Target: DUF5615 domain-containing protein, from Alphaproteobacteria: MKFIIDSQLPPALAVRLTAMGHASWHIGELAALDAPDAAICALAAQRGCAIISKDADFLRLTMSHGVPLLWLRVGNCSNASLLDIVCGRMAVVVATFEGGERIVELR
Starting binder, a nanobody numbered sequentially along the chain: QVQLQESGGGLVQAGGSLRLSCVASGRTISSNIMVWFRQAPGKERKFVAAIYYGDTEYAESVKGRFTISRDNAKNTVHLQMNSLKPEDTAVYYCHSQDPRTLAEYWGKGTQVTVSS

Backbone model:
Amino acid sequence: MKFIIDSQLPPALAVRLTAMGHASWHIGELAALDAPDAAICALAAQRGCAIISKDADFLRLTMSHGVPLLWLRVGNCSNASLLDIVCGRMAVVVATFEGGERIVELR
Amino acid sequence: QVQLQESGGGLVQAGGSLRLSCVASGRTISSNIMVWFRQAPGKERKFVAAIYYGDTEYAESVKGRFTISRDNAKNTVHLQMNSLKPEDTAVYYCHSQDPRTLAEYWGKGTQVTVSS
Repeated sequence: MKFIIDSQLPPALAVRLTAMGHASWHIGELAALDAPDAAICALAAQRGCAIISKDADFLRLTMSHGVPLLWLRVGNCSNASLLDIVCGRMAVVVATFEGGERIVELR
Repeated sequence: QVQLQESGGGLVQAGGSLRLSCVASGRTISSNIMVWFRQAPGKERKFVAAIYYGDTEYAESVKGRFTISRDNAKNTVHLQMNSLKPEDTAVYYCHSQDPRTLAEYWGKGTQVTVSS
């Protein structure tokens, strides 16, 4: 799967997911850095990307655009711990999206 | 839009070195995530090394032996491979992820063969 990674998350997550075969981009590295969240969702829909975010505001936006959301509710942790948690669960997350779920929540 | 051309592969004895190059044409890759993957016969494509904004990541199997670098003036990414082992034998692919278009580009690959 392909992912767009919310600006609050570490850019290194994009590289780690890409290394696992999931091409990923960080929003802060996109050419349209000041694009509103709705425009990011529209781009994700156009390119067949899911979104990874901690921000609950993406719940409504991704639903309205038909875009899958990985919603992270892992609390405050180091960037290294965040990467390990997300990457360690990615196989299950992808299988869940392929099964037809549009929102996957990680706690 | 972007074409990637790998070079520098070949046959080398174990313990030897090779330097791979990936030259991009069409657009600058200076802001792209650039990745080397490799694929041994009958196996899945595996991550080797990545470079982004000067930061680097390496597969555990190549840490300390391989170095990825970028030359933006030449629109080129390199992989310096030292202390080569027979298990490093594979086709090495250059991969580019364009943050402006969310496009992925792949080179055609270059063969690296390490004899024991």

Every structure and every binding outcome described here is computed by a model; none is a laboratory measurement.

## Step 1: I33->P/Y53->F

The first change pairs I33->P in CDR1 with Y53->F in CDR2. In the starting design, I33 makes only slight contact with the target's A14, V15, S24 and E29, while Y53 packs against the target's E29. With the starting design as the baseline, I33->P/Y53->F is predicted to lower affinity for the target by a large margin. The incumbent stays. The model no longer places the binder confidently, so there are no new contacts to read. Proline's rigid backbone may disturb CDR1, but the pair does not show which change matters.

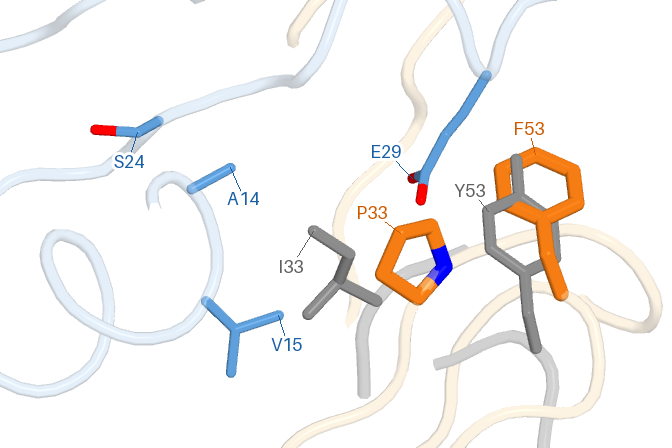
I33->P and Y53->F near target residues A14, V15, S24 and E29, with the old side chains in gray, the new ones in orange and the target in blue. Only one of the repeated predictions is pictured each time, with dashes for its possible hydrogen bonds; the text goes by what most predictions agree on, which may be fewer bonds.

## Step 2: Y53->G/L102->P

Here Y53->G removes the side chain that packs on the target's E29, and L102->P alters a CDR3 residue that packs on the target's I4, W25, L43 and R47. Swapping in Y53->G/L102->P is predicted to leave the nanobody a far weaker binder of the target, and the incumbent is kept. Again no reliable placement emerges. A likely reason is the combined loss of leucine's greasy bulk and tyrosine's ring, though the two changes are not separated.

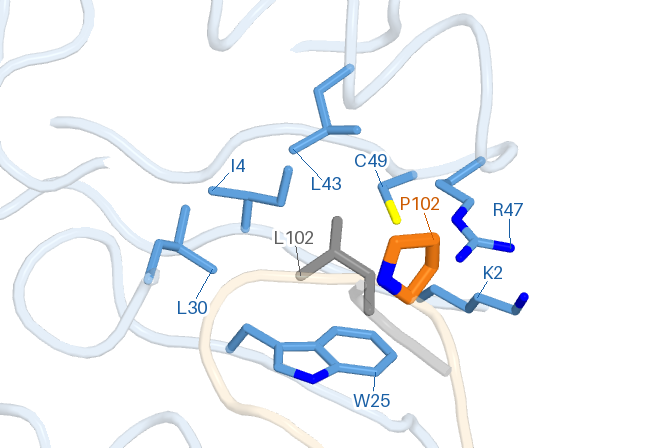
L102->P laid onto the earlier design's pose, beside target residues I4, W25, L43 and R47.

## Step 3: Y52->P/E104->S

Y52 in CDR2 packs on the target's A12 and V15, and E104 in CDR3 packs on the target's A23 and W25. This step makes them proline and serine. Y52->P/E104->S, compared with the incumbent, is predicted to reduce affinity for the target greatly, so it is not carried forward. The model finds no dependable binding arrangement. Both replacements are smaller and offer less surface for packing, which may contribute, but their separate effects remain unknown.

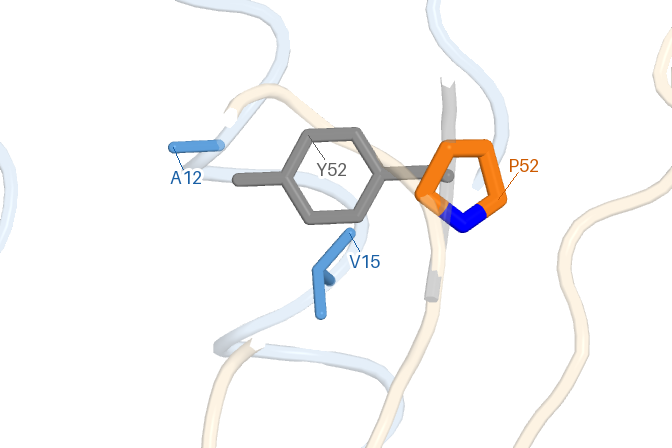
Y52->P laid onto the earlier design's pose, facing target residues A12 and V15.

## Step 4: I33->Y

Now I33 changes alone, to tyrosine. The isoleucine still makes only light contact with the target's A14, V15, S24 and E29. What the I33->Y variant does to predicted binding, relative to the incumbent, is reduce it severely. The starting design remains in place. No trustworthy pose is returned, so no replacement contacts can be named. Tyrosine is larger and carries a polar hydroxyl; the likely problem is fitting that bulk where isoleucine sits, and here no second change shares the blame.

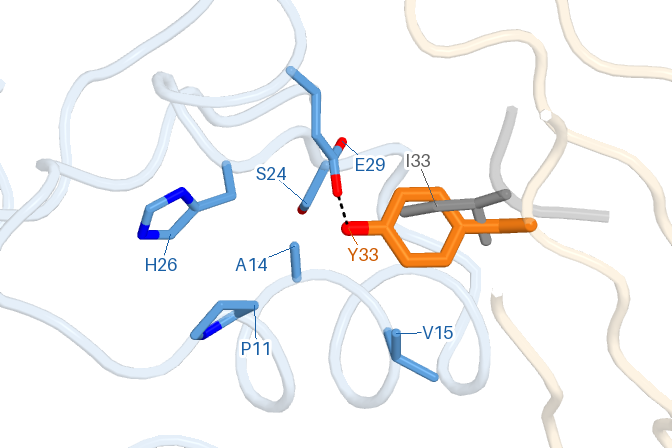
I33->Y beside target residues A14, V15, S24 and E29.

## Step 5: R100->V/L102->I

Two CDR3 positions change together. R100 packs on the target's A31, and L102 packs on the target's I4, W25, L43 and R47. With the incumbent as the baseline, R100->V/L102->I is predicted to raise affinity for the target, and it becomes the new incumbent. V100 touches A31 only lightly. I102 packs on W25, L30, L43 and R47, and its backbone gains a hydrogen bond to R47, while E104 loses its packing on A23. Isoleucine keeps the hydrophobic character that suits W25 and L43, a plausible reason for the gain, but the share owed to V100 is unresolved.

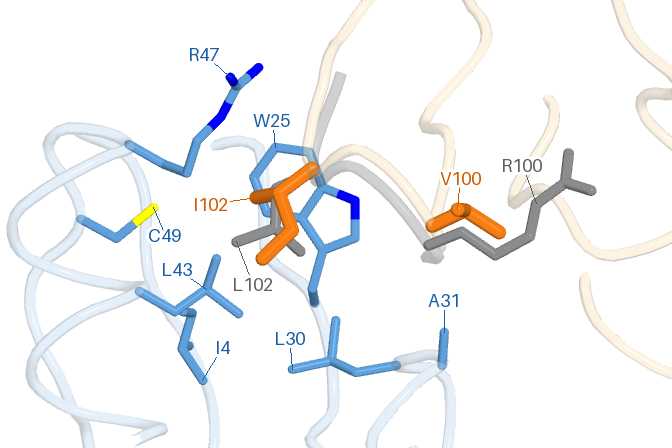
R100->V and L102->I among target residues W25, L30, A31, L43 and R47.

## Step 6: Y53->K

Y53, whose ring packs on the target's E29, becomes lysine with nothing else altered. Swapping in Y53->K is predicted to leave the nanobody a stronger binder of the target, and the change is carried forward. K53 itself holds no steady contact with the target. Elsewhere, I33 now packs on A14 and I102 on I4, while E57 loses its packing on V15. Lysine's positive charge near the negative E29 may help at longer range, but the contacts do not demonstrate it.

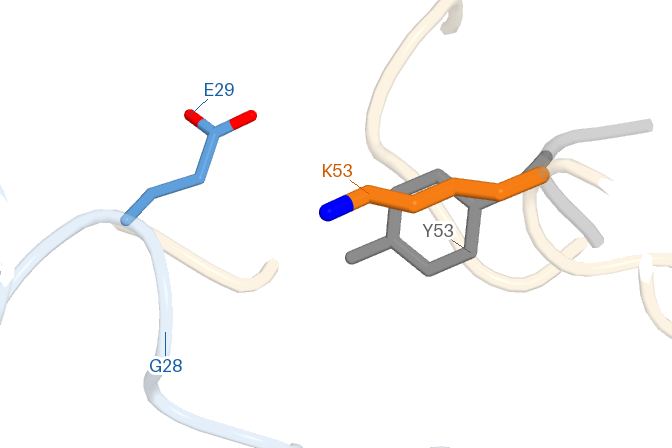
Y53->K near target residues G28 and E29.

## Step 7: I102->T/A103->F

I102 packs on the target's I4, W25, L43 and R47 and makes a backbone hydrogen bond to R47. Its neighbor A103 makes a backbone hydrogen bond to the target's W25. They become threonine and phenylalanine. I102->T/A103->F, compared with the incumbent, is predicted to diminish affinity for the target drastically, and the incumbent stands. T102 still packs on W25, L43 and R47 and hydrogen-bonds to R47, but misses I4. F103 packs on R47 without the former bond to W25. Threonine's polarity and smaller size probably suit this greasy site less well, though F103 may share the cost.

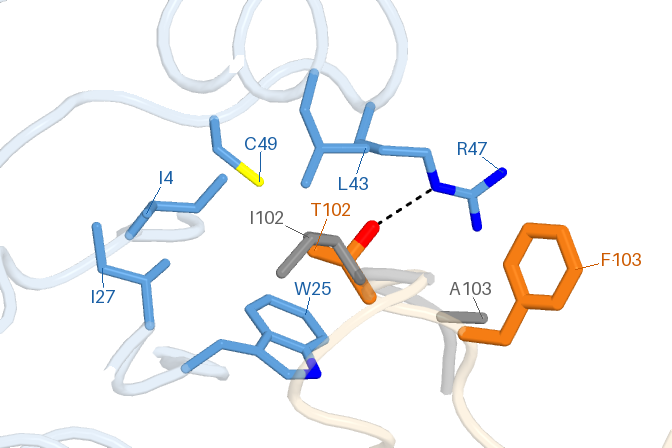
I102->T and A103->F around target residues I4, W25, L43 and R47.

## Step 8: S31->N/D55->F

This step changes S31 in CDR1, which lightly touches the target's E29, and D55 in CDR2, which lightly touches the target's A12. What the S31->N/D55->F variant does to predicted binding, relative to the incumbent, is improve it. Both changes are kept. N31 now packs on E29, F55 packs on P11 and A12, and E57 gains packing on V15 and A19. Exchanging a charged aspartate for a hydrophobic ring beside proline and alanine is a likely source of the benefit, although N31 arrives at the same time.

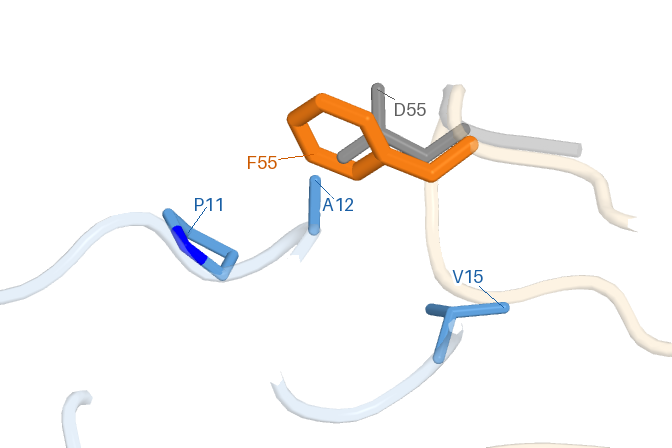
D55->F against target residues P11, A12 and V15.

## Step 9: P99->L

P99 in CDR3 packs on the target's E29; here it alone becomes leucine. With the incumbent as the baseline, P99->L is predicted to keep affinity for the target about where it was, so the incumbent is retained. L99 packs on E29 and adds L30. Q97 gains packing on T18 and E104 on A23, but E104 loses its salt bridge with K2. The extra hydrophobic contact may be offset by that lost charge pairing.

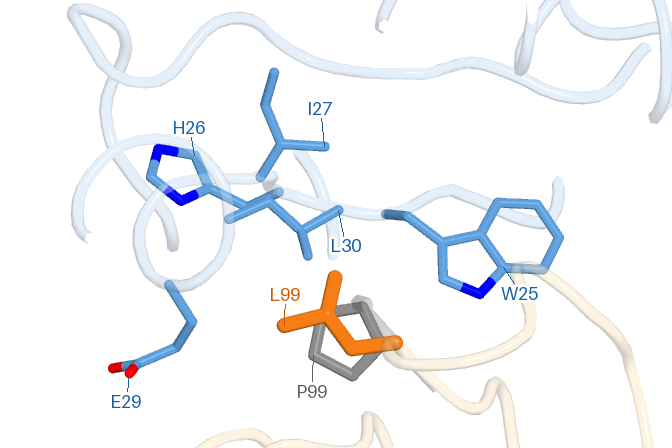
P99->L near target residues W25, E29 and L30.

## Step 10: Y52->L/K53->Y

Y52 packs on the target's P11, V15 and H26, while K53 forms a salt bridge with the target's E29 in this incumbent. They become leucine and tyrosine, the latter restoring the starting residue at 53. Swapping in Y52->L/K53->Y is predicted to leave the nanobody a stronger binder of the target, and the pair is carried forward. L52 still packs on P11 and V15; Y53 has no steady contact. I33 adds packing on V15 and the A103 backbone bonds to W25, while P99 loses its packing on E29. Leucine suits the hydrophobic P11 and V15, which may outweigh the lost salt bridge.

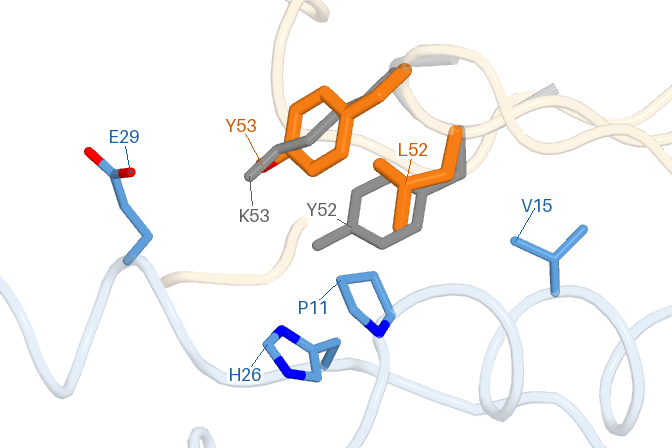
Y52->L and K53->Y beside target residues P11, V15, H26 and E29.

## Step 11: E57->S/D98->Y

E57 in CDR2 packs on the target's V15, R16 and A19 and forms a salt bridge with R16. D98 in CDR3 makes a backbone hydrogen bond to the target's W25. E57->S/D98->Y, compared with the incumbent, is predicted to reduce affinity for the target, and it is dropped. S57 only grazes V15 and A19, while Y98 keeps the backbone bond and N31 gains packing on E29. Losing glutamate's charge opposite R16 is the clearer likely cost, but Y98 cannot be excluded.

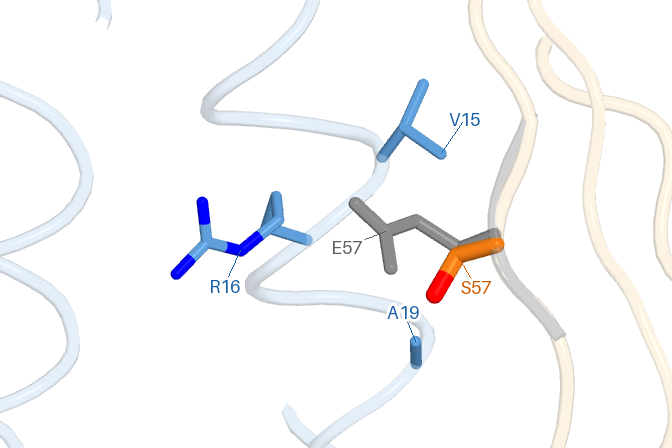
E57->S near target residues V15, R16 and A19.

## Step 12: L52->G/E57->T

L52 packs on the target's P11 and V15, and E57 again offers its packing and its salt bridge to R16. They become glycine and threonine. What the L52->G/E57->T variant does to predicted binding, relative to the incumbent, is weaken it. The incumbent remains. G52 and T57 each touch V15 only lightly. Y53 gains packing on A14 and a hydrogen bond to the backbone of H26, and I33 packs on T18, but contacts from N31, V100 and A103 disappear. The variant gives up hydrophobic bulk and negative charge together, and either loss could contribute.

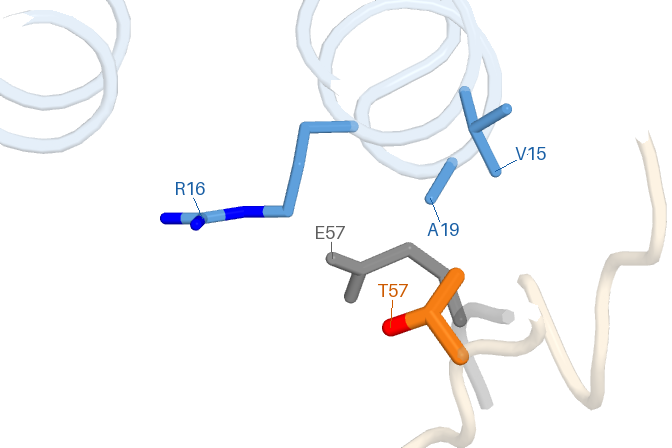
E57->T near target residues V15, R16 and A19.

## Step 13: N31->P/F55->I

N31 hydrogen-bonds to the target's E29, and F55 packs on the target's P11 and A12. This step makes them proline and isoleucine. With the incumbent as the baseline, N31->P/F55->I is predicted to hold affinity for the target about level, and the incumbent is not replaced. P31 packs on E29 without the hydrogen bond. I55 packs on P11, A12 and V15, P99 gains packing on E29, and L52 loses P11. Isoleucine preserves hydrophobic contact at 55, which may balance the loss at 31.

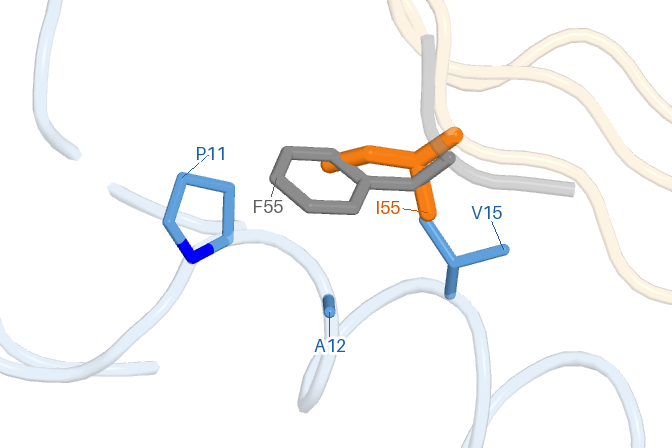
F55->I against target residues P11, A12 and V15.

## Step 14: I102->W/E104->G

I102 still packs on the target's I4, W25, L43 and R47, with its backbone bonded to R47. E104 forms a salt bridge with the target's K2 and packs on W25. Swapping in I102->W/E104->G is predicted to leave the nanobody a far weaker binder of the target, so the incumbent stays. W102 packs on W25, R47 and C49 but misses I4 and L43, and G104 has no steady contact. Tryptophan's size and the missing negative charge are both plausible causes.

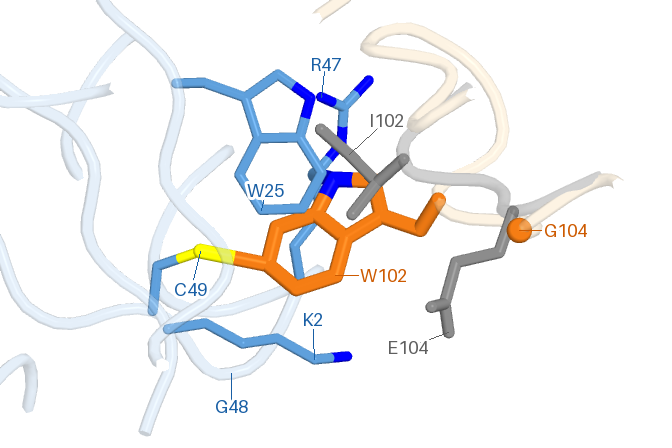
I102->W and E104->G near target residues K2, W25, R47 and C49, with the old binder laid onto the new pose.

## Step 15: I33->M/L52->M

Methionine replaces both I33, which packs on the target's A14 and V15, and L52, which packs on P11 and V15. I33->M/L52->M, compared with the incumbent, is predicted to lessen affinity for the target, and it is set aside. M33 keeps its contacts and adds T18; M52 keeps P11 and V15. Yet V100 loses its packing on E29 and the A103 backbone its bond to W25. The direct contacts do not explain the drop; methionine's flexibility is one possible factor.

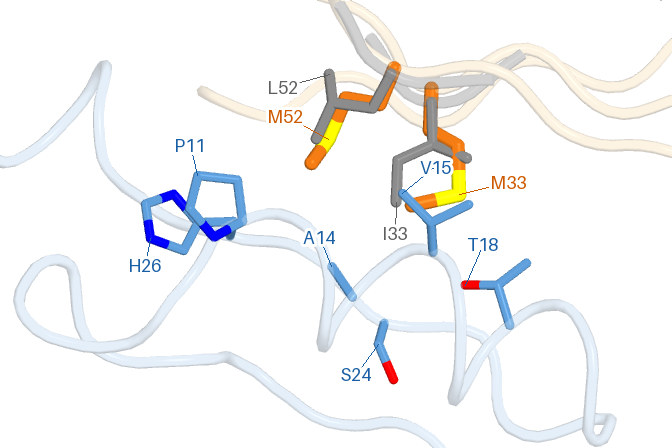
I33->M and L52->M among target residues P11, A14, V15 and T18.

## Step 16: I102->R

I102, with its packing on the target's I4, W25, L43 and R47 and its backbone bond to R47, becomes arginine alone. What the I102->R variant does to predicted binding, relative to the incumbent, is reduce it severely. The change is rejected. The nanobody settles in a different pose, where R102 packs on T18, A23 and W25, hydrogen-bonds to the backbone of S24 and forms a salt bridge with E29. A positive charge likely fits poorly in the original site, which is hydrophobic and includes the positive R47.

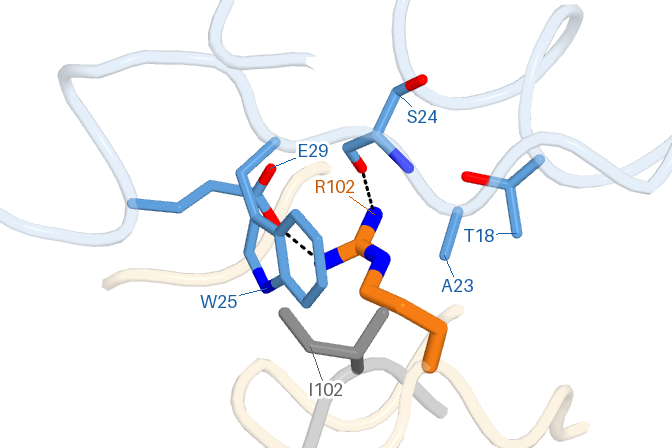
I102->R near target residues T18, A23, S24, W25 and E29, with the old binder laid onto the new pose.

## Step 17: L52->V/P99->N

L52 packs on the target's P11 and V15; P99 makes light contact with the target's W25, H26, I27, E29 and L30. They become valine and asparagine. With the incumbent as the baseline, L52->V/P99->N is predicted to lower affinity for the target by a wide margin, and the incumbent is retained. V52 only brushes V15. N99 gains packing on E29 and L30 and hydrogen bonds to the backbones of E29 and A31, but N31, E57 and V100 lose contacts elsewhere. Valine's shorter side chain may reach too little of the surface, though N99 could also contribute.

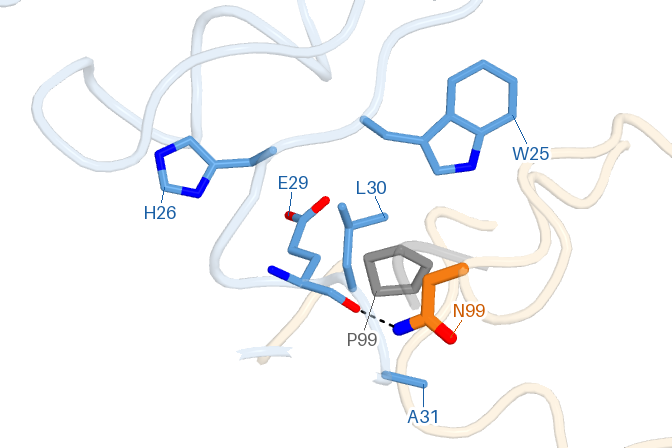
P99->N near target residues E29, L30 and A31.

## Step 18: N31->G/L52->D

N31 hydrogen-bonds to the target's E29, and L52 packs on P11 and V15. They become glycine and aspartate. Swapping in N31->G/L52->D is predicted to leave the nanobody a much poorer binder of the target, and it is not adopted. The model cannot settle on a reliable pose. Placing a negative charge against hydrophobic P11 and V15 is a likely penalty, while glycine also removes the side chain facing E29.

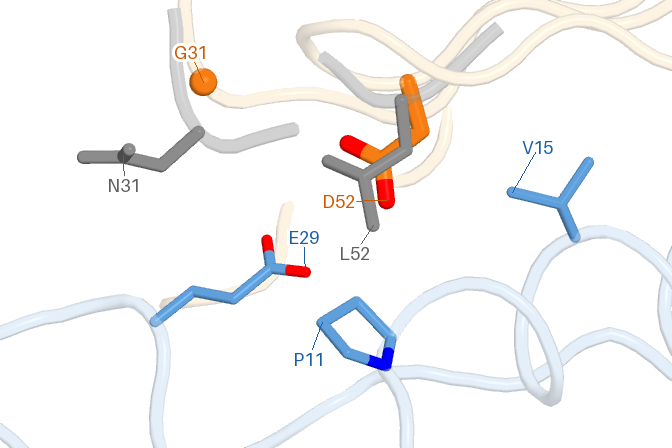
N31->G and L52->D beside target residues P11, V15 and E29.

## Step 19: A103->Y/E104->K

A103 makes a backbone hydrogen bond to the target's W25, and E104 pairs with the target's K2 while packing on W25. They become tyrosine and lysine. A103->Y/E104->K, compared with the incumbent, is predicted to cut affinity for the target sharply, so the incumbent is unchanged. No confident arrangement is found. Lysine would set positive charge against K2, a likely source of repulsion, but Y103's added bulk is not tested separately.

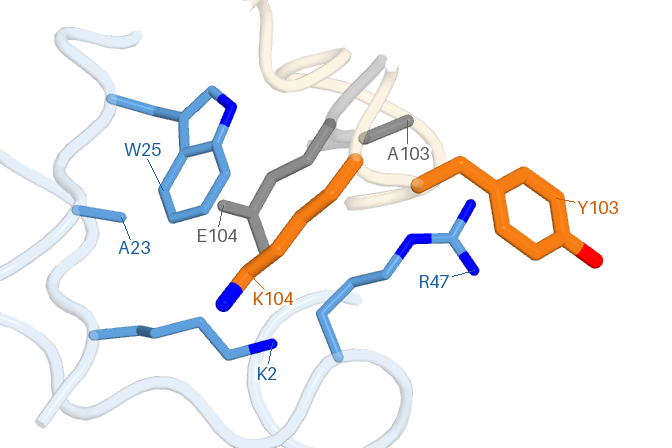
A103->Y and E104->K laid onto the earlier design's pose, near target residues K2, W25 and R47.

## What this target wants from a binder

The overall best is the design from step 10, predicted to bind far better than the start. It carries S31->N, Y52->L, D55->F, R100->V and L102->I.

Final binder: QVQLQESGGGLVQAGGSLRLSCVASGRTISNNIMVWFRQAPGKERKFVAAILYGFTEYAESVKGRFTISRDNAKNTVHLQMNSLKPEDTAVYYCHSQDPVTIAEYWGKGTQVTVSS

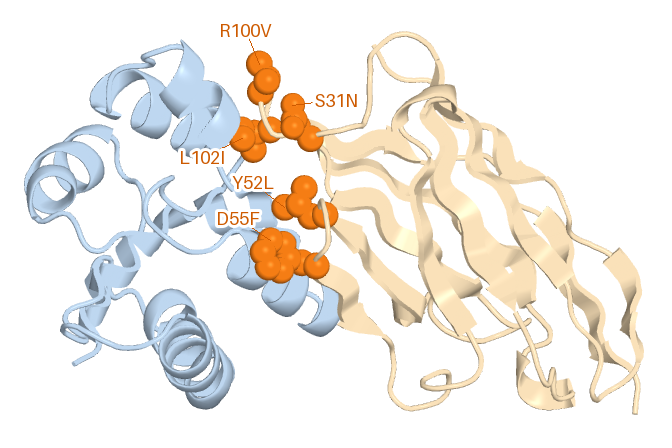
The whole final complex, with the target in pale blue, the binder in pale orange and the side chains that differ from the start as orange spheres.

The predictions favor a compact hydrophobic residue at 102, against the target's I4, W25, L43 and R47. Isoleucine serves best here; arginine alone is strongly disfavored, and proline, threonine and tryptophan fare badly in pairs. At 52, leucine suits P11 and V15. Glycine, valine, methionine, aspartate and proline all accompany losses, though always with a partner change. Position 55 favors a hydrophobic side chain beside P11 and A12: phenylalanine arrives with a gain, and isoleucine roughly holds level in a pair.

Position 33 favors isoleucine against A14 and V15, and tyrosine alone is clearly disfavored. Negative charge appears useful at 57, facing R16, and at 104, facing K2; every replacement tried at either site coincides with a loss, but never in isolation. Position 103 is best left small, since both aromatic replacements fall in poor pairs.

Some positions are more tolerant. Leucine at 99 changes little, and N31's hydrogen bond to E29 may be dispensable, because proline there roughly holds level alongside F55->I. Position 53 depends on context: lysine helps on its own, yet tyrosine returns in a winning pair with L52. Overall, the predictions favor keeping the hydrophobic contacts at 33, 52, 55 and 102 and the acidic residues at 57 and 104, while avoiding charge at 52 or 102 and proline at 33, 52 or 102.